# Editing a minibinder against a thiamine pyrophosphate enzyme domain

The target is the thiamine pyrophosphate enzyme TPP-binding domain-containing protein of a Gammaproteobacteria bacterium.

Target sequence: MAHRHEDVARALADIADALDAPPAEVPGGRRPDVPAGPLRVRNIAATLAARAPDNCIVAVDSGGGGAAYGVMQHCVRHTWLNLTGGSIGQGGPAAVGAAVACPDRPVLALLGDGGAMYTNQFLWTAARENLDLVSVIFSNRQYNILEVEYRRLGVNEIGERAASLFDLSGPDLDWVALANAQGVAGTRAETCEEFDKSLGDALAEGGAHLIEAVL

Starting binder: GYKVEFATFQDGERYSLDMSVKRGDRELNININIFPDPETGAEVLLLEIFDMDDDSQDGAILEVEQDVTAFSREQMVEKVLAVIREFFAN

The two are predicted to dock like this:
């Protein structure tokens, strides 16, 4: 009788065959070039694929973190820490647990800003335990950017209509301030160049870090 | 047309299939993971489709979670293909 794991592996192969999908080129340790320019989910993903340490542990919450993980998983030897059950904000606490359990492996947490808000105190634990954990927050600040641009236009009619649009915006979190308040070194990156520098510095220094990647 | 690539990955009891679907400057990522639920031991199939050009951060544009503990190999394949084909059919 075939083992259940063999059935699962064959099912995945059958899916790829049924979709007539050729295999991707084997990465073989090949990492992409670091992109330049404004941050986008795909550019964060490419930078992570370029810079993530070999043998890291990657904790993924839903949202942009999932998209970025899909890209990097082909490029980096790692252990994936996936979260089930739809529990909001499990990414941070799970990353802390992994860092405690595996102190000689760096941990990357790829977190959506909404979900991470519910359990942001994982940062305090990471700082107090001196954990080797880099948390990347995929932050959407588009509504704030639009409000700034409308104010710069200075037109009263546009200003009034723009103000009503901004009533639909949720509150902005200052992730850098939240991280620093809890003893975690925080940085904000708005470009690929800034993100690459923040990531490189965090990985080289070790310890607990948070990078707010502004999209 | 479309450029479609895939990779498979195994980490312990987790099996993953990742597919990149590209057309021009637009890219989708289809990620399929089958793994045991750490609390219940049930086998979970998680299918996510991401729009790699969508910076809104609302998450996957399609997310399906299915308990496949009792599924045969053929039933798992059928479930996934049905979801994918429906997604692309509009």
């Amino acid at each position: 009788m075939a083992h259940r794991h063999e059935d699962v592996a064959r099912a995945l192969a059958d899916i790829a065959d049924a979709l007539d999908a050729p295999p991707a080129e084997v990465p073989g340790g090949r990492r992409p070039d670091v992109p330049a320019g404004p941050l986008r989910v795909r550019n964060i993903a490419a930078t992570l694929a370029a810079r993530a340490p070999d043998n890291c542990i990657v904790a993924v919450d839903s949202g942009g973190g999932g998209a970025a993980y899909g890209v990097m998983q082909h490029c980096v030897r790692h252990t994936w820490l996936n979260l089930t059950g739809g529990s909001i904000g499990q990414g941070g606490p799970a990353a802390v647990g992994a860092a405690v359990a595996c102190p000689d492996r760096p941990v990357l947490a790829l977190l959506g800003d909404g979900g991470a808000m519910y359990t942001n105190q994982f940062l305090w634990t990471a700082a107090r335990e001196n954990l080797d954990l880099v948390s990347v927050i995929f932050s959407n600040r588009q509504y704030n950017i639009l409000e700034v641009e409308y104010r710069r236009l200075g037109v009263n009619e546009i200003g009034e209509r723009a103000a009503s649009l901004f009533d639909l915006s949720g509150p902005d979190l200052d992730w850098v301030a939240l991280a620093n308040a809890q003893g975690v070194a925080g940085t904000r990156a708005e470009t690929c160049e800034e993100f690459d520098k923040s990531l490189g510095d965090a990985l080289a220094e070790g310890g607990a870090h948070l990078i707010e990647a502004v999209l | 047309g479309y450029k479609v690539e895939f990779a498979t990955f195994q980490d312990g009891e987790r099996y993953s299939l990742d597919m990149s679907v590209k057309r021009g400057d637009r890219e989708l990522n289809i990620n399929i993971n089958i793994f045991p639920d750490p609390e219940t031991g049930a086998e979970v199939l998680l299918l996510e489709i991401f729009d790699m050009d969508d910076d809104s951060q609302d998450g996957a544009i399609l997310e399906v979670e299915q308990d496949v503990t009792a599924f045969s190999r053929e039933q798992m394949v059928e479930k996934v293909l049905a979801v994918i084909r429906e997604f692309f059919a509009n």

All structures and binding effects here are computed, not measured.

## E43K, D53N and E65D

Binder E43 forms a salt bridge with target R4, D53 pairs with target R40 and R42, and E65 grazes target G85. How does this variant compare with the starting design, the initial reference?

Its predicted affinity falls short, so the edits are dropped. No reliable pose emerges. Removing two negative charges that face arginines is a plausible cause.

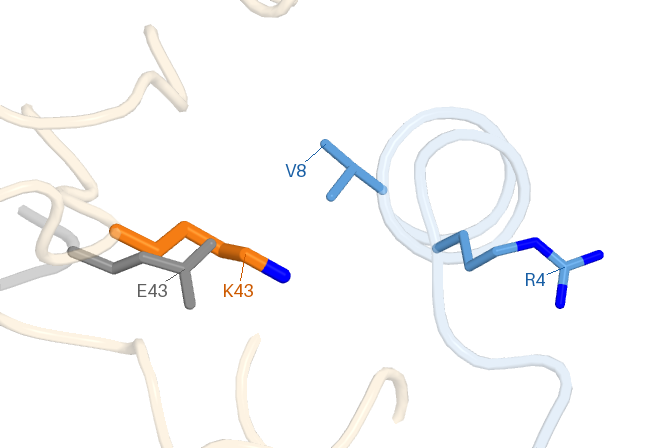
E43K beside target R4 and V8, with the old side chain gray, the new one orange and target residues blue. In every panel, a dashed line is a polar contact in that particular model; the text goes by what most predictions agree on, which may be fewer bonds.

## Y15W and F50E

Binder Y15 hydrogen-bonds to target H5 and touches V8 and A9, while binder F50 covers target G66 and A67. What do these edits do to affinity?

They lower it in the prediction and are discarded. The placement is uncertain, but tryptophan lacks tyrosine's hydroxyl, and glutamate probably suits a glycine-alanine patch poorly.

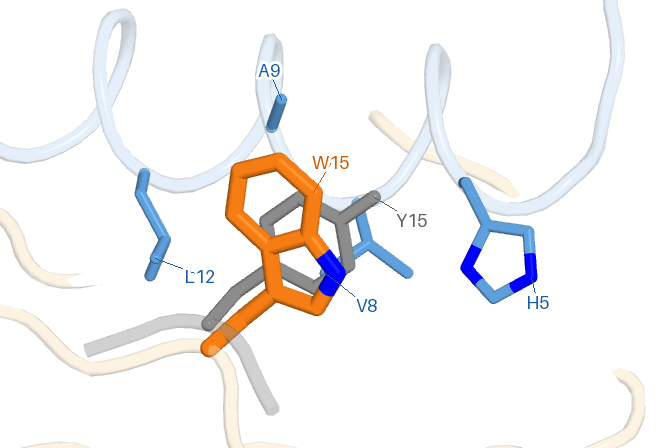
Y15W, laid onto the earlier pose, near target H5, V8, A9 and L12.

## D54W and F71W

Binder loop residue D54 brushes target V41, and F71 bonds through its backbone to target R4. What is the binding outcome?

Predicted binding is severely impaired, and the reference stands. Two bulky rings may crowd the loops, though there is no dependable pose to check.

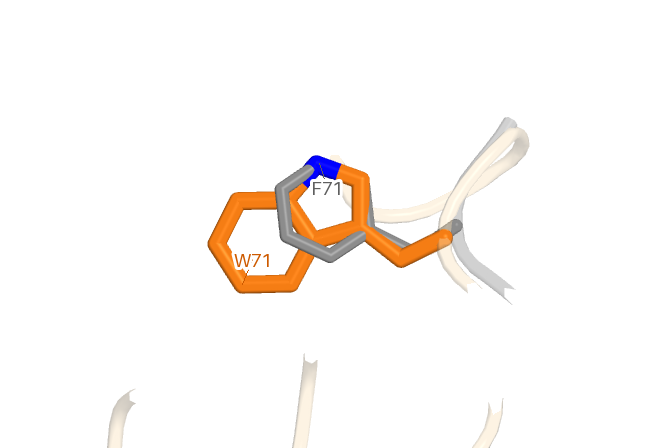
F71W, laid onto the earlier pose, with no target residue close enough to draw.

## F6I and Q57P

In the binder's first strand, F6 touches target A16 and A21 to P23. Binder Q57 bonds to target G64's backbone and touches F138, N140 and L215. How does the variant compare?

Its predicted affinity matches the reference closely, and it is not kept. I6 preserves backbone bonds to target P22 and A24, perhaps cushioning the change, while P57 loses G64 and F138.

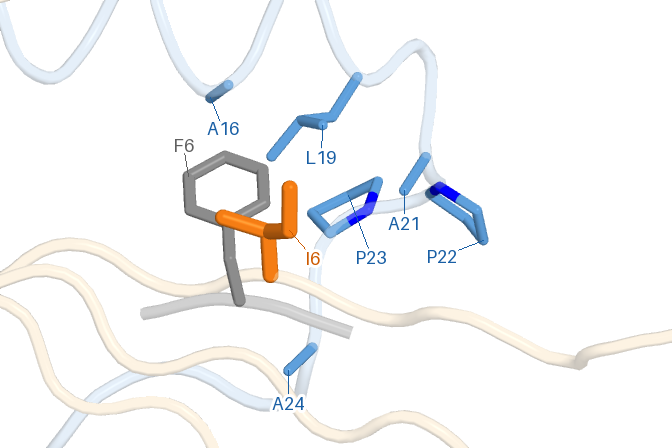
F6I beside target A16, L19 and A21 to A24.

## T8S and V68I

Binder T8 has no lasting target contact, and loop residue V68 makes a backbone bond to target R4. What happens to affinity?

The prediction rises, and this variant becomes the reference. I68 keeps the same bond and S8 gains no steady partner, so the contacts leave the improvement unexplained.

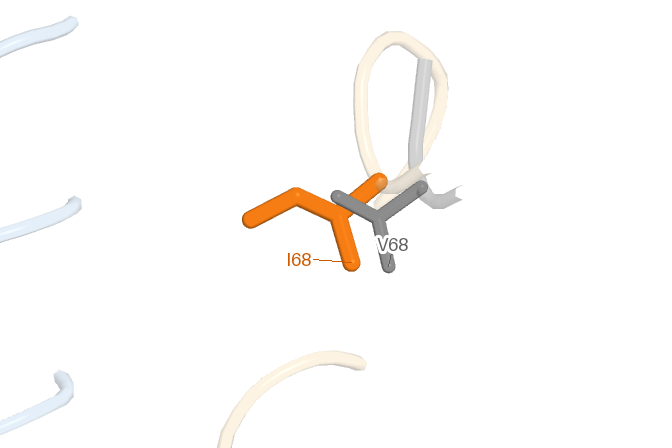
V68I, with no target residue close enough to draw.

## P36F and R73Q

Binder P36 makes no steady target contact. On the binder's helix, R73 touches target A11 and sits near the like-charged R10. How does binding fare?

Predicted binding is essentially unchanged, so the reference stays. Q73 touches target D7, R10 and A11 and hydrogen-bonds to D14, while F36 finds no partner. Any relief of charge repulsion seems to bring little net benefit.

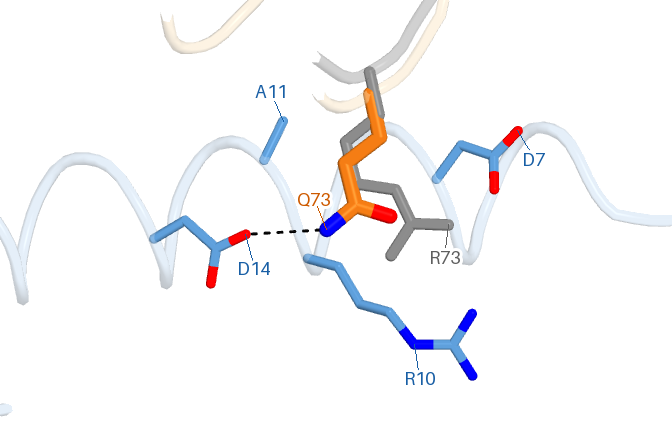
R73Q among target D7, R10, A11 and D14.

## F6I and N33L

In the current reference, binder F6 touches target L12, and N33, in the third strand, touches target W80. How does this variant measure up?

It is predicted to outperform the reference by far and replaces it. I6 adds target P23 and backbone bonds to A24 and V26, while L33 lies against target Q73 and W80. Isoleucine favors strands, and leucine suits an aromatic neighbor. F6I brought no gain alongside Q57P, so L33 or the combination may matter.

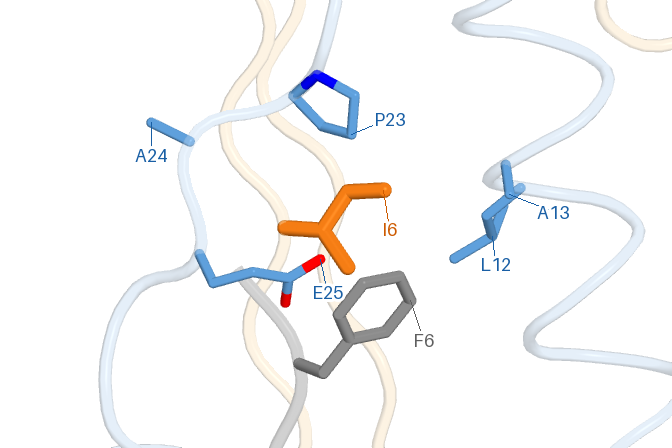
F6I near target L12, A13 and P23 to E25, with the old binder laid onto the new pose.

## V4I and M52I

Binder V4 touches target A21 and P23 and pairs backbones with A24. Binder M52 rests against target R42. What do the edits do to affinity?

They lower predicted affinity sharply and are dropped. The binder shifts, with I4 moving to target L12 and A13 and I52 adding V41, A67 and V71. Those contacts probably cannot make up for displacing the first strand.

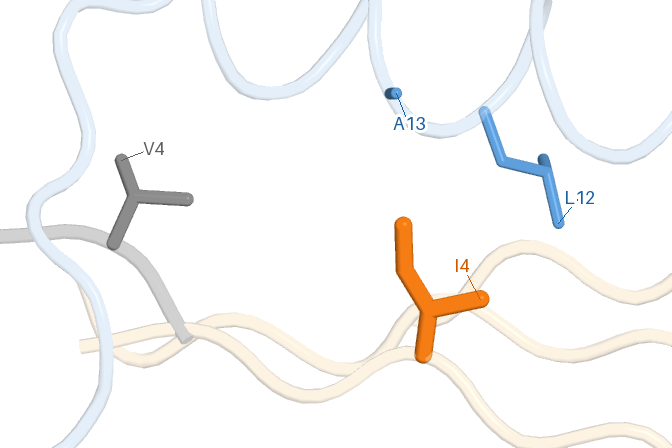
V4I near target L12 and A13, with the old binder laid onto the new pose.

## Q57P and I68V

Binder Q57 touches target G64, F138, N140 and L215, and I68 touches target R4. What is the outcome for binding?

It is greatly impaired in the prediction, and neither edit stays. P57 retains N140 and L215, V68 bonds to R4, and the pose shifts, pulling binder I6 off target L12 and P23. Q57P was tolerated earlier, so undoing V68I may contribute, or proline may fit this reference less well.

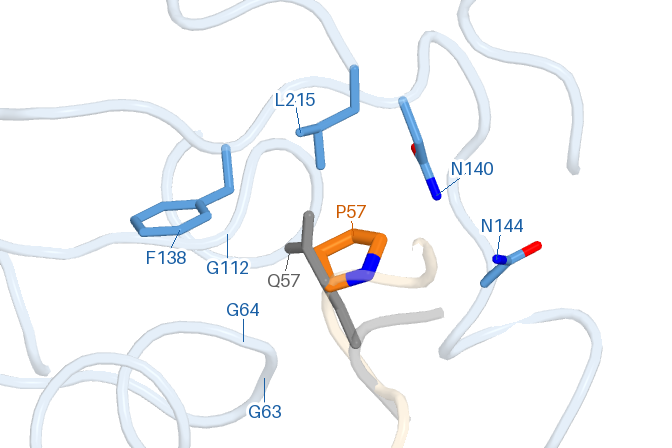
Q57P near target G64, F138, N140 and L215.

## A7Y, F9T and D55E

Binder A7 touches target V26 and H74, and F9 nestles among target G28, G29, H74, V76 and R77. Binder D55 pairs with target R40 and bonds to V41's backbone. How does the variant compare?

Its predicted affinity falls far short, so it is set aside. In a shifted pose, Y7 only skims the target, T9 has no steady contact, and E55 keeps R40 but loses V41. Threonine is probably too small to replace the ring, though any edit could contribute.

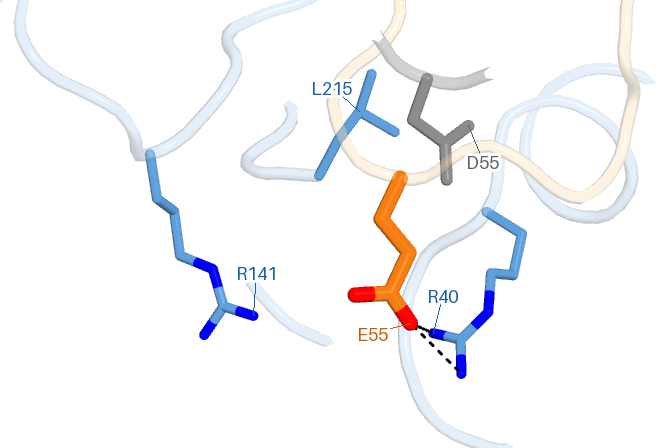
D55E near target R40, R141 and L215, with the old binder laid onto the new pose.

## A7I, S8I and Y15R

Binder A7 contacts target V26 and H74, S8 grazes target V26 and G28, and Y15 touches target H5. What happens to affinity?

The prediction hardly moves, and the reference remains. I7 and R15 keep their predecessors' partners, and I8 stays peripheral, which suggests some latitude at these positions.

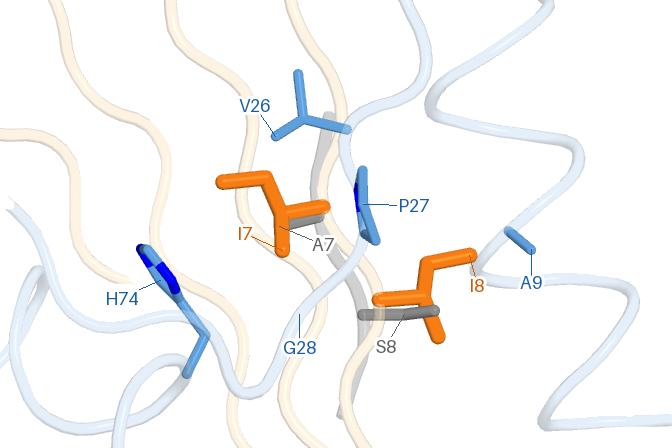
A7I and S8I near target A9, V26 to G28 and H74.

## I6R and F9L

Binder I6 touches target L12 and P23 and pairs backbones with A24 and V26. Binder F9 occupies the site between target G28 and R77. How does binding fare?

Predicted binding is impaired, and both edits are dropped. The pose shifts, leaving R6 with only glancing contacts and moving L9 to target L12 and E25. A charge in a nonpolar site and the missing ring could each unsettle the strand.

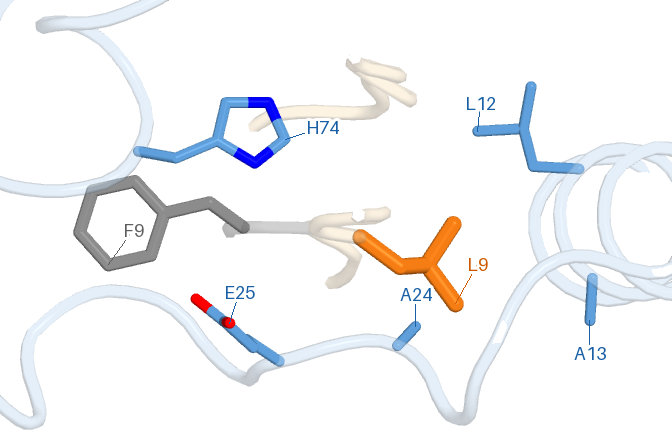
F9L near target L12, A13, A24, E25 and H74, with the old binder laid onto the new pose.

## F9K and E65R

Binder F9 lies against target G28, G29, H74, V76 and R77, while E65 has no steady partner. How does this variant stand against the reference?

It falls far short in predicted affinity and is discarded. K9 keeps only H74, R65 gains nothing, and binder D11 loses its salt bridge to target R77. Lysine likely fits poorly, lacking a flat face and sharing that arginine's charge.

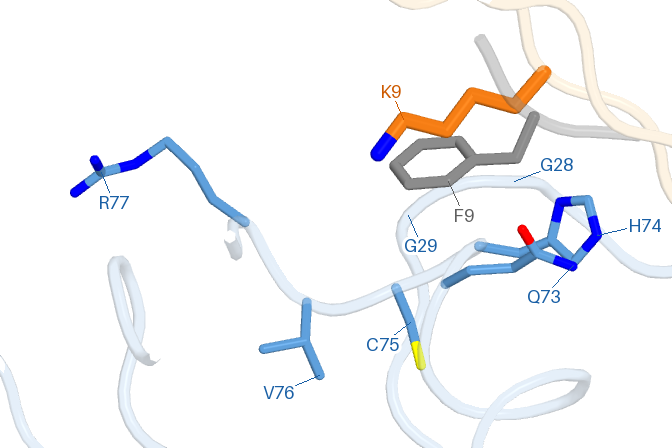
F9K beside target G28, G29 and Q73 to R77.

## D18W, F50W and R85Y

Binder D18 hydrogen-bonds to target H74, F50 covers target G66 and A67, and helix residue R85 brushes target A18. What do the edits do to affinity?

They raise predicted affinity, and all are carried into a new reference. W18 lies against target V26 and H74, W50 extends to G63, and Y85 reaches L19. Broader nonpolar coverage probably helps, though no single edit can be credited.

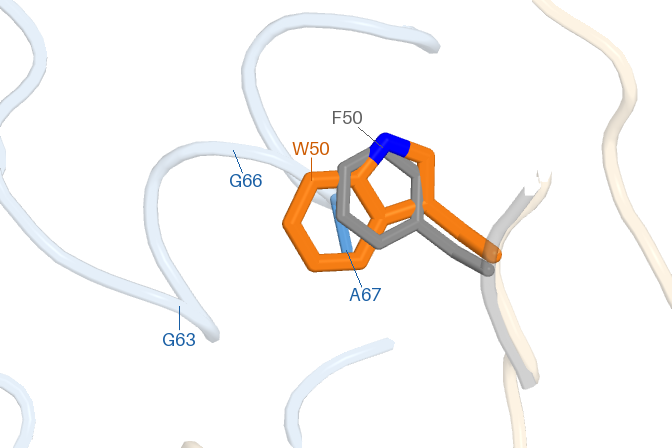
F50W over target G63, G66 and A67.

## W18Y, L33H and D55S

Binder W18 touches target V26 and H74, L33 touches target Y69, Q73 and W80, and D55 engages target R40 and V41. What is the binding outcome?

The prediction is severely impaired binding, so the reference holds. Y18 loses V26, H33 only skims its neighbors, and S55 gives up both the salt bridge and the backbone bond. Weakening nonpolar and charged contacts together is the likely cost.

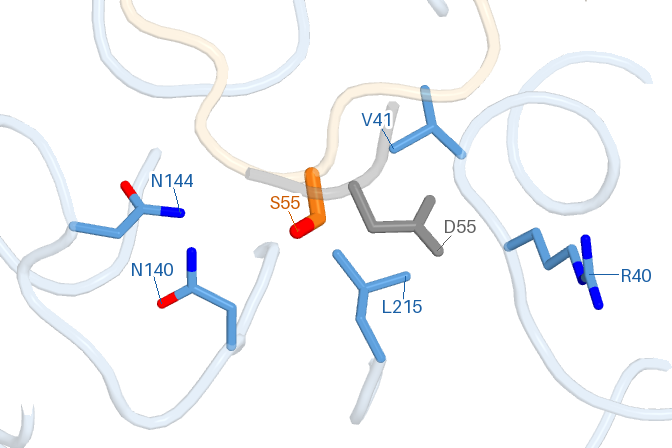
D55S near target R40, V41, N140, N144 and L215.

## V4Y and L33S

Binder V4 sits by target A21, P23 and A24, and L33 meets target Y69, Q73 and W80. How does the variant compare?

Its predicted affinity falls far short, and it is not kept. S33 makes no steady contact. The pose shifts, with Y4 adding target A16 and P22 while binder I6 loses P23 and its bond to A24. As with V4I, extra bulk may displace the strand, and serine probably cannot fill leucine's space.

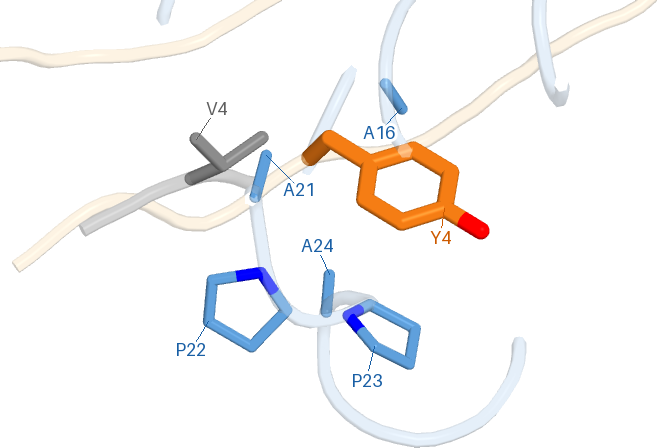
V4Y near target A16 and A21 to A24, with the old binder laid onto the new pose.

## F9W and W18Y

Binder F9 spans target G28, G29, H74, V76 and R77, and W18 touches target V26 and H74. What happens to affinity?

Predicted affinity stays about the same, and the reference is retained. W9 keeps every partner and adds target C75, while Y18 loses V26. Either ring may serve at each position, unless the effects cancel. This points toward L33H or D55S in the earlier loss involving W18Y.

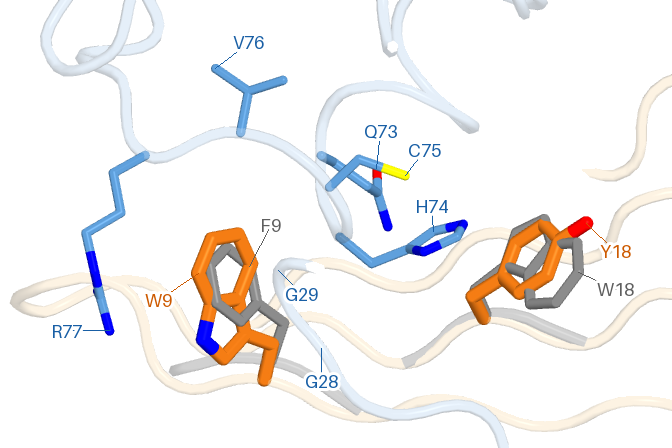
F9W and W18Y near target G28, G29 and Q73 to R77.

## What does this target want from a binder?

The best design carries F6I, T8S, D18W, N33L, F50W, V68I and R85Y. It is predicted to bind far better than the start, with a confidently modelled interface.

Final binder: GYKVEIASFQDGERYSLWMSVKRGDRELNINILIFPDPETGAEVLLLEIWDMDDDSQDGAILEVEQDITAFSREQMVEKVLAVIYEFFAN

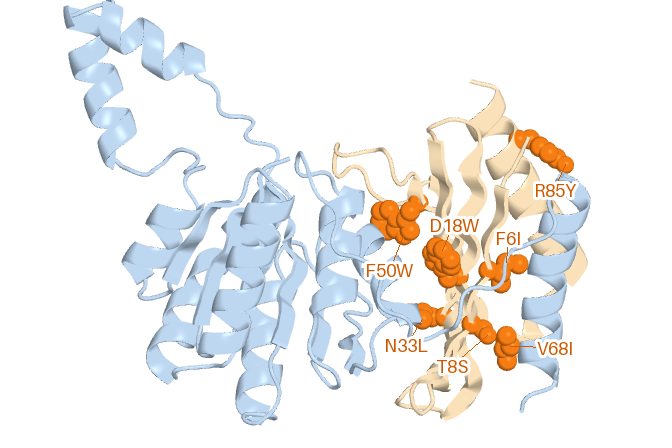
The final complex, with the target pale blue, the binder pale orange and changed side chains as orange spheres.

The predictions favor a first strand paired with the backbone of target A24 and V26, using compact V4, nonpolar I6 and an aromatic ring at binder position 9. They also favor leucine at binder 33 against target W80, aromatics at 18, 50 and 85, and isoleucine at 68. Nonpolar binder residues, including V77, V80 and L81, cover the target's first helix, while acidic D11, D53 and D55 meet its arginines.

The predictions argue against enlarging binder position 4, putting a charge at 6 or 50, losing the ring at 9, making 33 polar, or disturbing the acids at 43, 53 and 55. Because edits came in groups, each preference remains an inference.